# Fitting a nanobody to a helical toxin surface

A protein surface that mixes oily side chains with charged and polar ones poses a chemical problem: a binder must shield the oily parts from water without burying polar groups that have no partner. Here that surface is a mostly helical face of a RelE/ParE family toxin, from a type II toxin-antitoxin system of the Terrabacteria group, and the binder is a 123-residue nanobody. All structures and binding effects here are computed, not measured.

Target: MNRHYKLRYLPLFWEDLSQAASYIAFDLNNPAAANRLVDNVEAGILEHLKNPTMSPTYPSTRRRLHPYYRFYVGNYMVFYVVIDDVMEVRRLLYKSRDIESIIR

Starting nanobody: EVQLLESGGGEVQPGGSLRLSCAASGFTISSSAMSWYRQAPGKQREWVSTILQSGSTEYAESVKGRFTISRDNAKNTLYLQMSSLRAEDTAVYYCAKQQTFFGITVPGAAVYWGQGTLVTVKP

Co-folded model of the target and the binder:
Amino acid sequence: MNRHYKLRYLPLFWEDLSQAASYIAFDLNNPAAANRLVDNVEAGILEHLKNPTMSPTYPSTRRRLHPYYRFYVGNYMVFYVVIDDVMEVRRLLYKSRDIESIIR
Amino acid sequence: EVQLLESGGGEVQPGGSLRLSCAASGFTISSSAMSWYRQAPGKQREWVSTILQSGSTEYAESVKGRFTISRDNAKNTLYLQMSSLRAEDTAVYYCAKQQTFFGITVPGAAVYWGQGTLVTVKP
């Protein structure tokens, strides 16, 4: 029987989401694209919540207590870890950023 | 088609009051989070207040205790009652259909808004 995972967010994820949405809506003057990002991140999280450990792990040179999982939403990546029965969403990062220096 | 039309702006003295209105069409305002934003000359648009689908309200710290967001679902209209107005409240005010994420407001994210209504607080 499938396990039911709980969903949790780091404060940094909320900051990432708000900054990305605000940038697209206001700096790029494209509120429709900002909305699509937010909706697609939500949809992607719900999809991965069904079986969070099935996603590919992010390869890393750092030793970590929990492997990072990731999925794409357009030009952004969503990073999360799985701790027991919790899918903890940690970051939303633009795909060309220095991911190793940002995720801990 | 979602449309939002703000009205009620004008000139006011410091300490004065205004009520802004936002007539919504193309959706039912009680089914969405609704927000007010403002933009002062030369500055970025900033969040002011949100009313959630549940009726719960949130305010930016700079306006707490002075502004009250409300809605009239029968008229499909959002309101912002502003009191104790200050010079720094001078801005174009925008009504917005607010984007939420799992039912929580995403600050700085908005989906649709109108042309705005100008509020000028004389120095």

Numbering is sequential along each chain, not by an antibody scheme. Each round mutates the nanobody's CDR3 loop in the current lead, the best design so far.

## Round 1: Phe102 to Val and Ala109 to Glu

True or false: Phe102 to Val with Ala109 to Glu changes binding very little? False; predicted binding deteriorates. Phe102 lies against the target's Leu7, Tyr9, Glu42, Ile45 and Leu46, while Ala109 grazes target Ala21. The variant cannot be placed reliably. Lost hydrophobic bulk or an awkward new charge could be responsible.

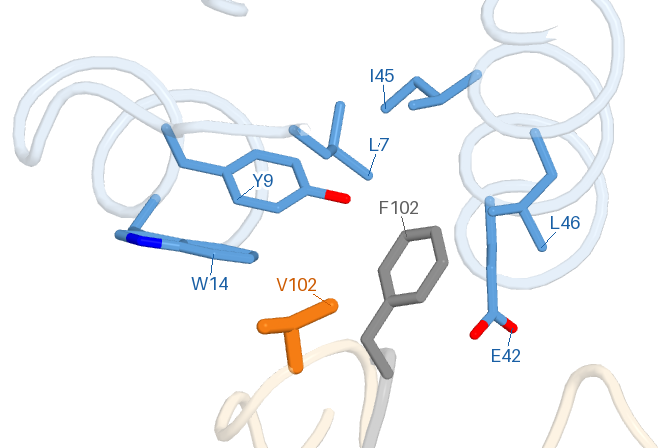
Phe102 to Val near target Leu7, Tyr9 and Leu46, with the old side chain gray, the new one orange and target residues blue. In every panel, a dashed line is a polar contact in that particular model; the description keeps to bonds found in a majority of the models.

## Round 2: Gly108 to Leu

Should you worry that Gly108 to Leu might harm binding? Yes, binding is predicted to worsen. Gly108 skims the target's Ser18, Ala21, Ser22 and Phe26, so there may be little room for a side chain. No dependable model of the variant complex emerges to confirm this.

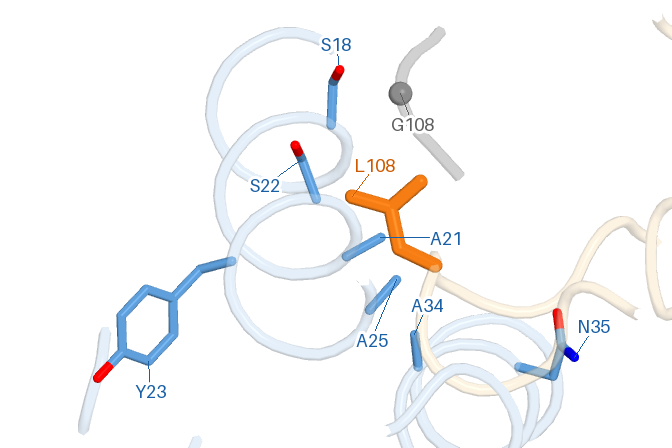
Gly108 to Leu, overlaid on the earlier pose, near target Ser18, Ala21 and Ser22.

## Round 3: Gln99 to Lys and Ile104 to Thr

Can you order Gln99 to Lys with Ile104 to Thr without losing binding? Yes, predicted binding improves. Gln99 hydrogen-bonds to target Asp39, whereas positively charged Lys99 forms a salt bridge with it. Thr104 rests on target Trp14, as isoleucine did. The charge pairing plausibly helps, but neither mutation is tested alone. Both enter the current lead.

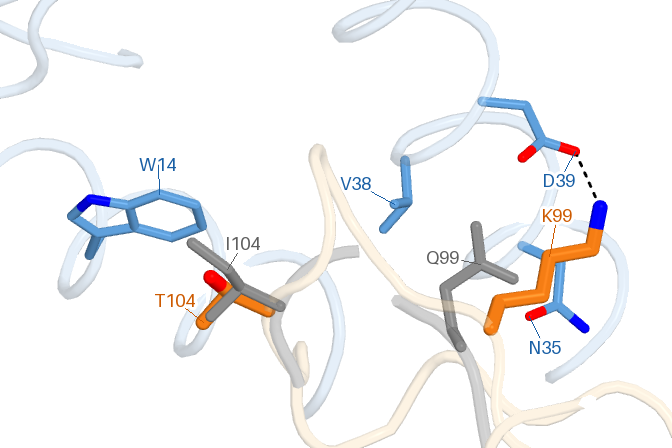
Gln99 to Lys and Ile104 to Thr, with target Trp14, Asn35, Val38 and Asp39.

## Round 4: Lys99 to Thr

Is it true that Lys99 to Thr makes little difference? No, computed binding weakens. Lys99 contacts the target's Asn35 and pairs with its Asp39. Short, neutral threonine cannot make that salt bridge, a likely cost, although the variant's placement is uncertain.

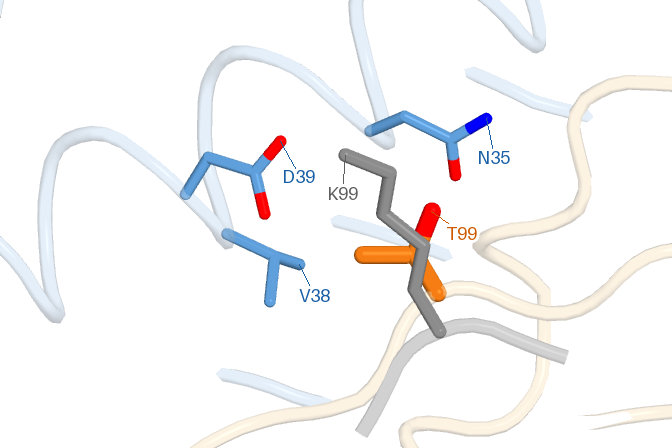
Lys99 to Thr beside target Asn35, Val38 and Asp39.

## Round 5: Ala110 to Thr

Is Ala110 to Thr cause for concern? Yes, binding is expected to suffer. Ala110 hydrogen-bonds through its backbone to target Asn35. Threonine may crowd that close approach, but the modelled complex is too uncertain to tell.

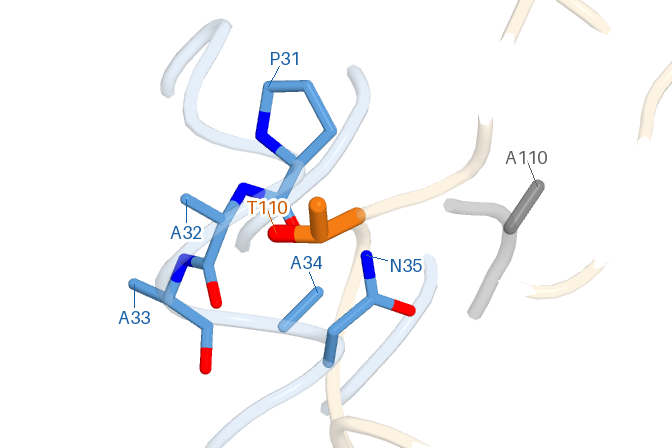
Ala110 to Thr, overlaid on the earlier pose, near target Pro31, Ala34 and Asn35.

## Round 6: Ala110 to Gln

Can you make Ala110 to Gln and keep binding intact? No, predicted binding drops. Without a trustworthy pose, the fate of the backbone bond to target Asn35 is unknown. Since both branched threonine and flexible glutamine lose to alanine, small size seems to matter here.

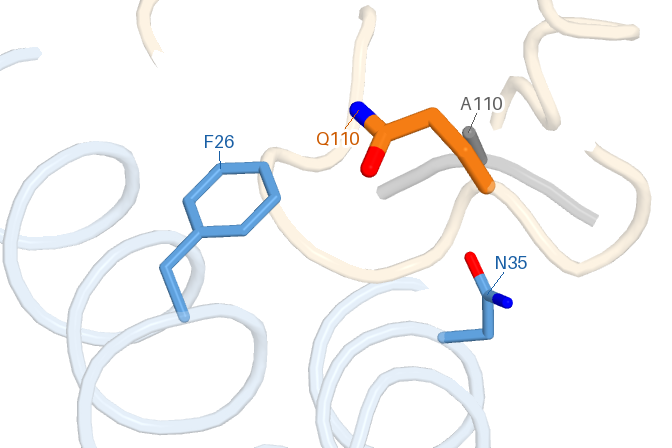
Ala110 to Gln, overlaid on the earlier pose, with target Phe26 and Asn35.

## Round 7: Lys99 to Arg

True or false: Lys99 to Arg leaves binding much the same? False; modelled binding declines. Arginine keeps the salt bridge to target Asp39, adds one to target Glu42, and leans on the target's Val38 instead of its Asn35. These contacts do not explain the loss, a reminder that extra salt bridges need not help.

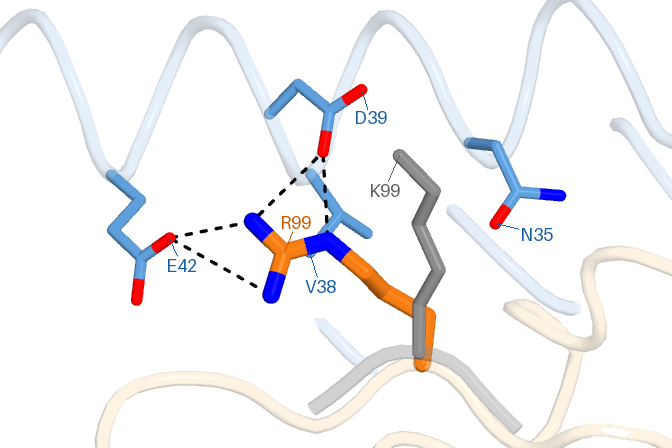
Lys99 to Arg among target Asn35, Val38, Asp39 and Glu42.

## Round 8: Pro107 to Ile

Should you fear for binding with Pro107 to Ile? No, it is predicted to enhance binding. The Pro107 backbone hydrogen-bonds to target Ser22, and that of Ile107 reaches target Ser18 as well. Removing proline's ring may let the loop settle better along the helix, although the binder's Phe102 gives up some contacts. Ile107 joins the current lead.

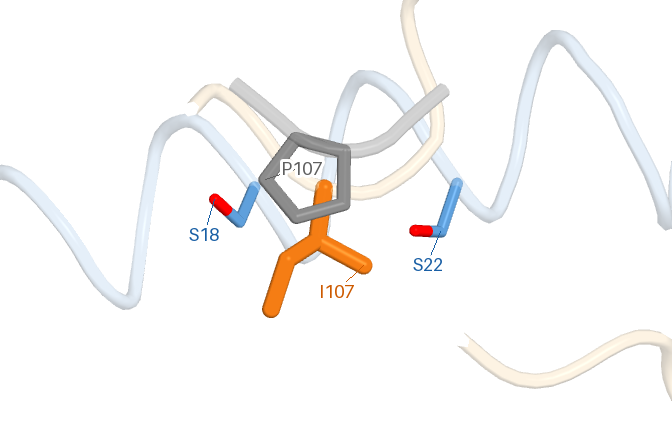
Pro107 to Ile beside target Ser18 and Ser22.

## Round 9: Phe102 to Leu

Is Phe102 to Leu safe to order? No, binding is expected to drop. Leucine still meets the target's Tyr9, Glu42 and Leu46, and adds a backbone bond to that glutamate. But the nanobody shifts, separating its framework Tyr37 from target Phe26 and its Gln44 from target Asp27. The aromatic ring may help hold the whole binder in position.

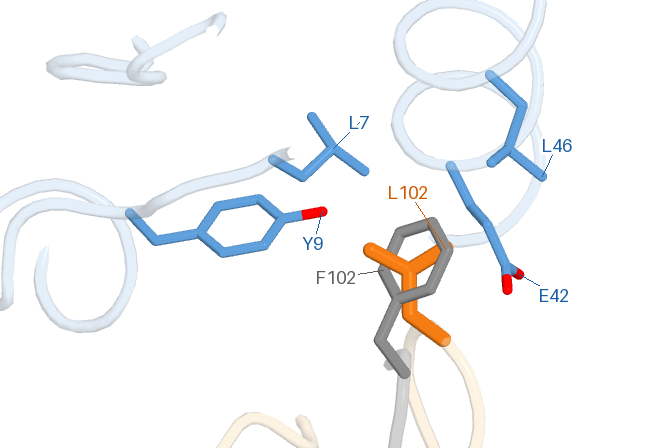
Phe102 to Leu with target Leu7, Tyr9, Glu42 and Leu46.

## Round 10: Lys99 to His

True or false: Lys99 to His hardly affects binding? False; predicted binding deteriorates sharply. Histidine touches the target's Val38 and Glu42, but the salt bridge to its Asp39 disappears and the pose shifts. Shorter and mostly uncharged, histidine seems a poor substitute for lysine beside this acid.

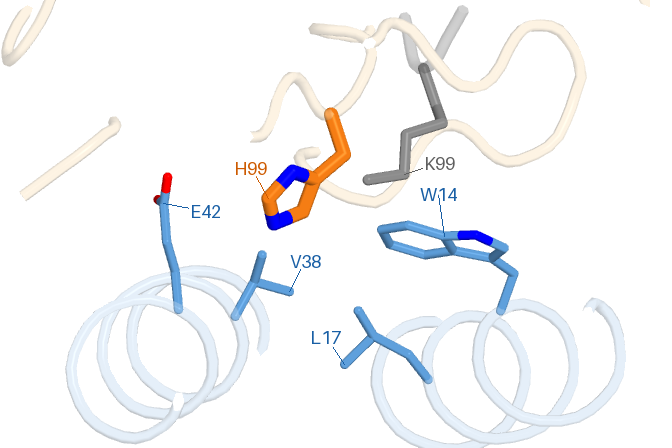
Lys99 to His, with the old binder overlaid on the new pose, near target Val38 and Glu42.

## Round 11: Lys99 to His and Phe101 to Ile

Might Lys99 to His with Phe101 to Ile damage binding? Yes, it is predicted to be far worse. His99 offers target Asp39 a hydrogen bond in place of the salt bridge. Phe101 spans a broad target patch including Phe13, Trp14, Leu17 and Val41, whereas Ile101 reaches only target Trp14 and Glu42 in a shifted pose. Histidine is already costly alone, so isoleucine's share is unclear.

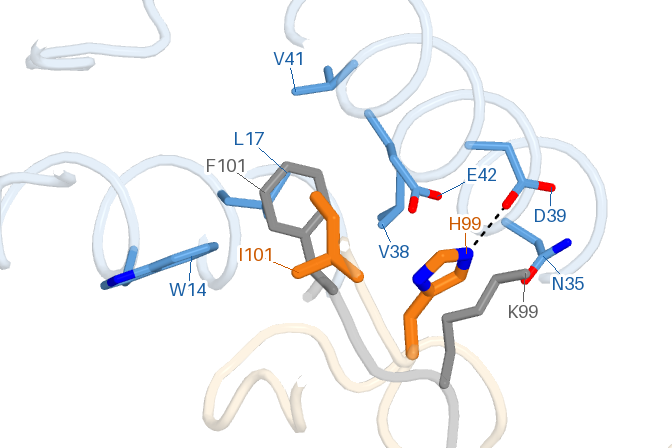
Lys99 to His and Phe101 to Ile, with target Trp14, Leu17, Asp39 and Glu42.

## Round 12: Phe101 to Leu

Can you order Phe101 to Leu without sacrificing binding? Yes, predicted binding improves greatly. Leucine keeps the target's Phe13, Trp14, Leu17 and Glu42 while releasing its Tyr9, Val38, Val41 and Ile45. The binder's Phe102 now picks up target Ile45. Perhaps a smaller hydrophobe lets the two neighbors fit together with less strain. Leu101 is carried into the current lead.

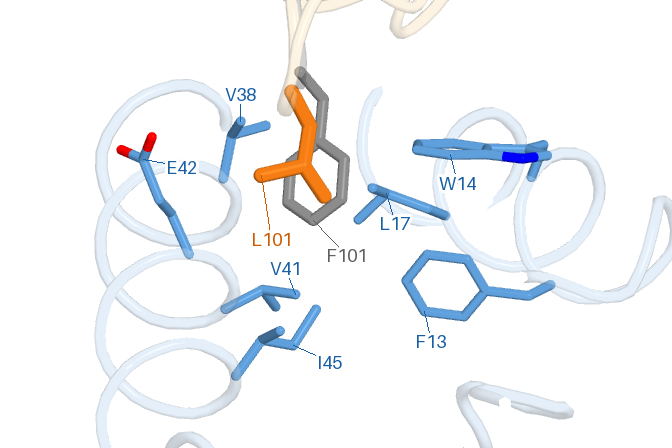
Phe101 to Leu among target Phe13, Trp14, Leu17 and Glu42.

## Round 13: Thr100 to Phe and Thr105 to Asn

Is it true that Thr100 to Phe with Thr105 to Asn changes little? No, computed binding falls steeply. The threonines only brush the target's Val38 and Ser18, respectively. Phe100 grazes target Glu42, and Asn105 finds no lasting partner. The pose moves and Leu101 leaves target Phe13, suggesting an indirect effect on loop shape from either mutation or both.

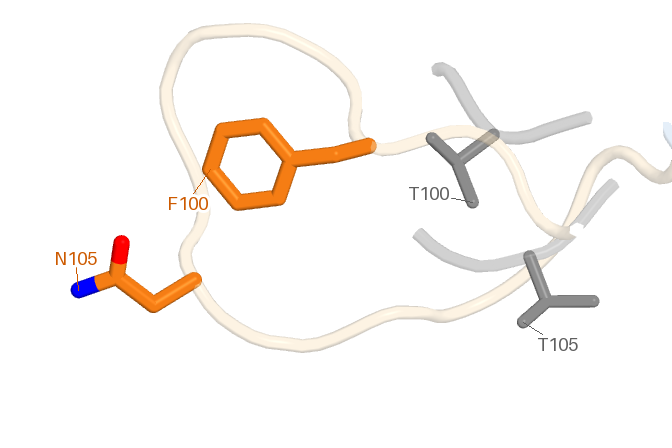
Thr100 to Phe and Thr105 to Asn, with no target residue near enough to draw.

## Round 14: Phe102 to Leu alongside Leu101

With Leu101 in place, should Phe102 to Leu worry you? Yes, binding is predicted to worsen greatly. Leucine loses the ring's contacts with target Leu7 and Ile45, and the nanobody again shifts. Losses in both backgrounds suggest that this patch suits phenylalanine's larger, flat surface.

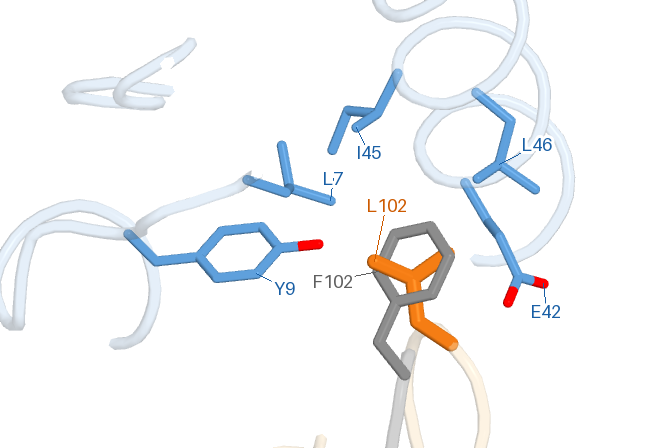
Phe102 to Leu with target Leu7, Tyr9, Ile45 and Leu46.

## Round 15: Thr100 to Asn

Can you safely make Thr100 to Asn? No, predicted binding drops a long way. Thr100 has only glancing contact with target Val38, and Asn100 has no consistent contact, yet the pose shifts and Thr104 leaves target Trp14. Direct contacts hardly explain so large a loss; threonine's branched side chain may brace the loop.

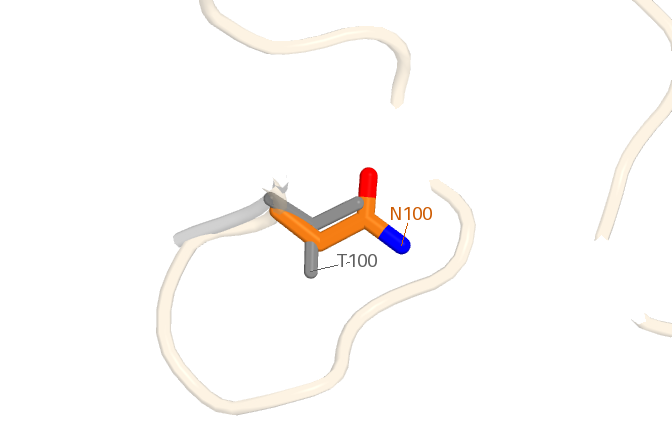
Thr100 to Asn, with no target residue near enough to draw.

## Round 16: Leu101 to Ile and Ile107 to Leu

True or false: swapping isomers, Leu101 to Ile and Ile107 to Leu, scarcely matters? False; modelled binding is far weaker. In a shifted pose, Ile101 keeps the target's Trp14 and gains its Val38, but loses its Phe13, Leu17 and Glu42. Leu107 lacks the backbone bonds to target Ser18 and Ser22. Where a side chain branches apparently matters at one or both positions.

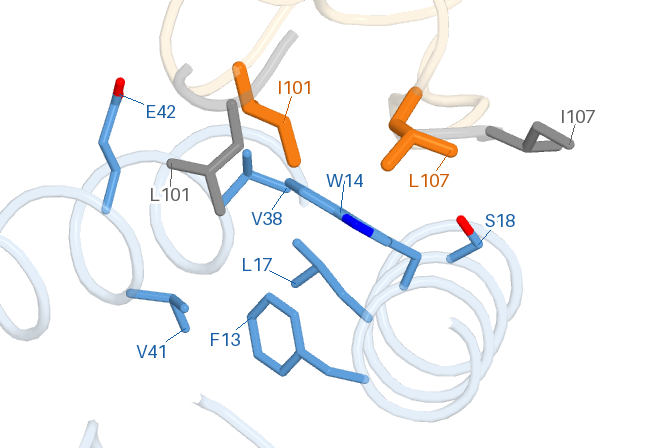
Leu101 to Ile and Ile107 to Leu, with target Phe13, Trp14, Leu17 and Ser18.

## Round 17: Thr105 to Leu and Ala109 to His

Should you be uneasy about Thr105 to Leu with Ala109 to His? Yes, a large loss of binding is predicted. Leu105 gives up threonine's faint contact with target Ser18. His109 presses on the target's Ala21 and Ala34 and hydrogen-bonds to its Asn35, all of which alanine only skims. However, the framework's Tyr37 and Gln44 lose their target partners. Histidine may act as a wedge, though its effect is not isolated.

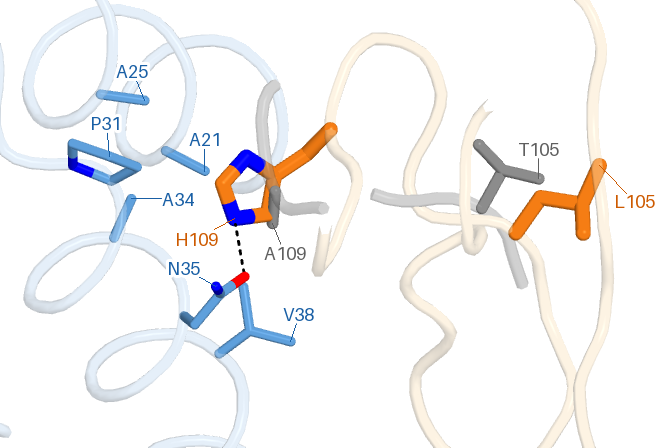
Thr105 to Leu and Ala109 to His, with target Ala21, Ala34 and Asn35.

## Round 18: Thr100 to Phe and Gly108 to Leu

Can you order Thr100 to Phe with Gly108 to Leu and retain binding? No, predicted binding is much poorer. The nanobody adopts a different pose, with Phe100 against target Trp14, whereas threonine grazed target Val38. Leu108 loses glycine's light contact with the target helix. Added bulk at either position may disrupt the loop's fit.

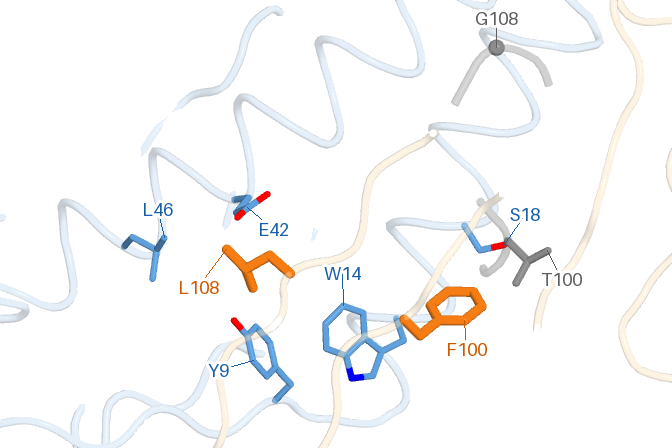
Thr100 to Phe and Gly108 to Leu, with the old binder overlaid on the new pose, near target Trp14 and Ser18.

## What this target wants from a binder

The best design comes from round 12. It carries Gln99 to Lys, Phe101 to Leu, Ile104 to Thr and Pro107 to Ile, and is predicted to bind far better than the start, with a confidently modelled interface.

Final nanobody: EVQLLESGGGEVQPGGSLRLSCAASGFTISSSAMSWYRQAPGKQREWVSTILQSGSTEYAESVKGRFTISRDNAKNTLYLQMSSLRAEDTAVYYCAKQKTLFGTTVIGAAVYWGQGTLVTVKP

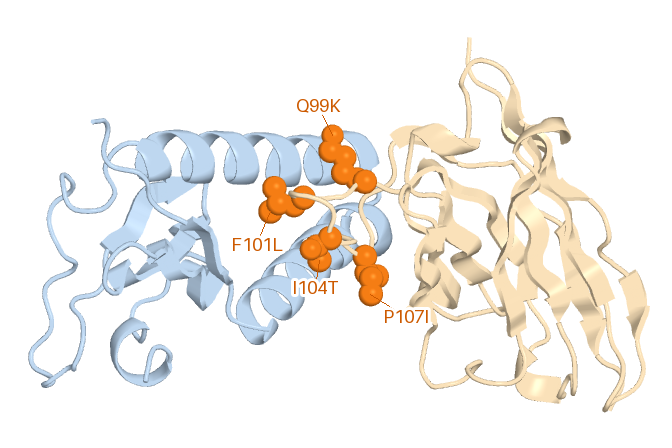
The final complex, with the target pale blue, the binder pale orange and side chains that differ from the start as orange spheres.

The predictions favor a hydrophobic pair of specific shape: leucine at 101 against the target's Phe13, Trp14 and Leu17, and phenylalanine at 102 against its Leu7, Tyr9, Ile45 and Leu46. Nearby, the binder's Thr104 covers target Trp14, and its Val106 meets target Leu17 and Val38. At 99, lysine paired with target Asp39 is preferred over threonine, histidine and even arginine.

The loop's backbone also contributes, bonding from Ile107 to target Ser18 and Ser22, and from Ala110 to target Asn35. The framework completes the interface, with Tyr37, Arg45 and Trp113 around target Phe26 and Gln44 bonded to target Asp27.

The predictions also favor keeping threonine at 100 and small residues at 108 and 110; Thr105 and Ala109 look worth keeping too, though they are changed only alongside other mutations. They argue against treating lightly contacting positions as free space, and against gaining a local contact at the price of the framework's hold on the target.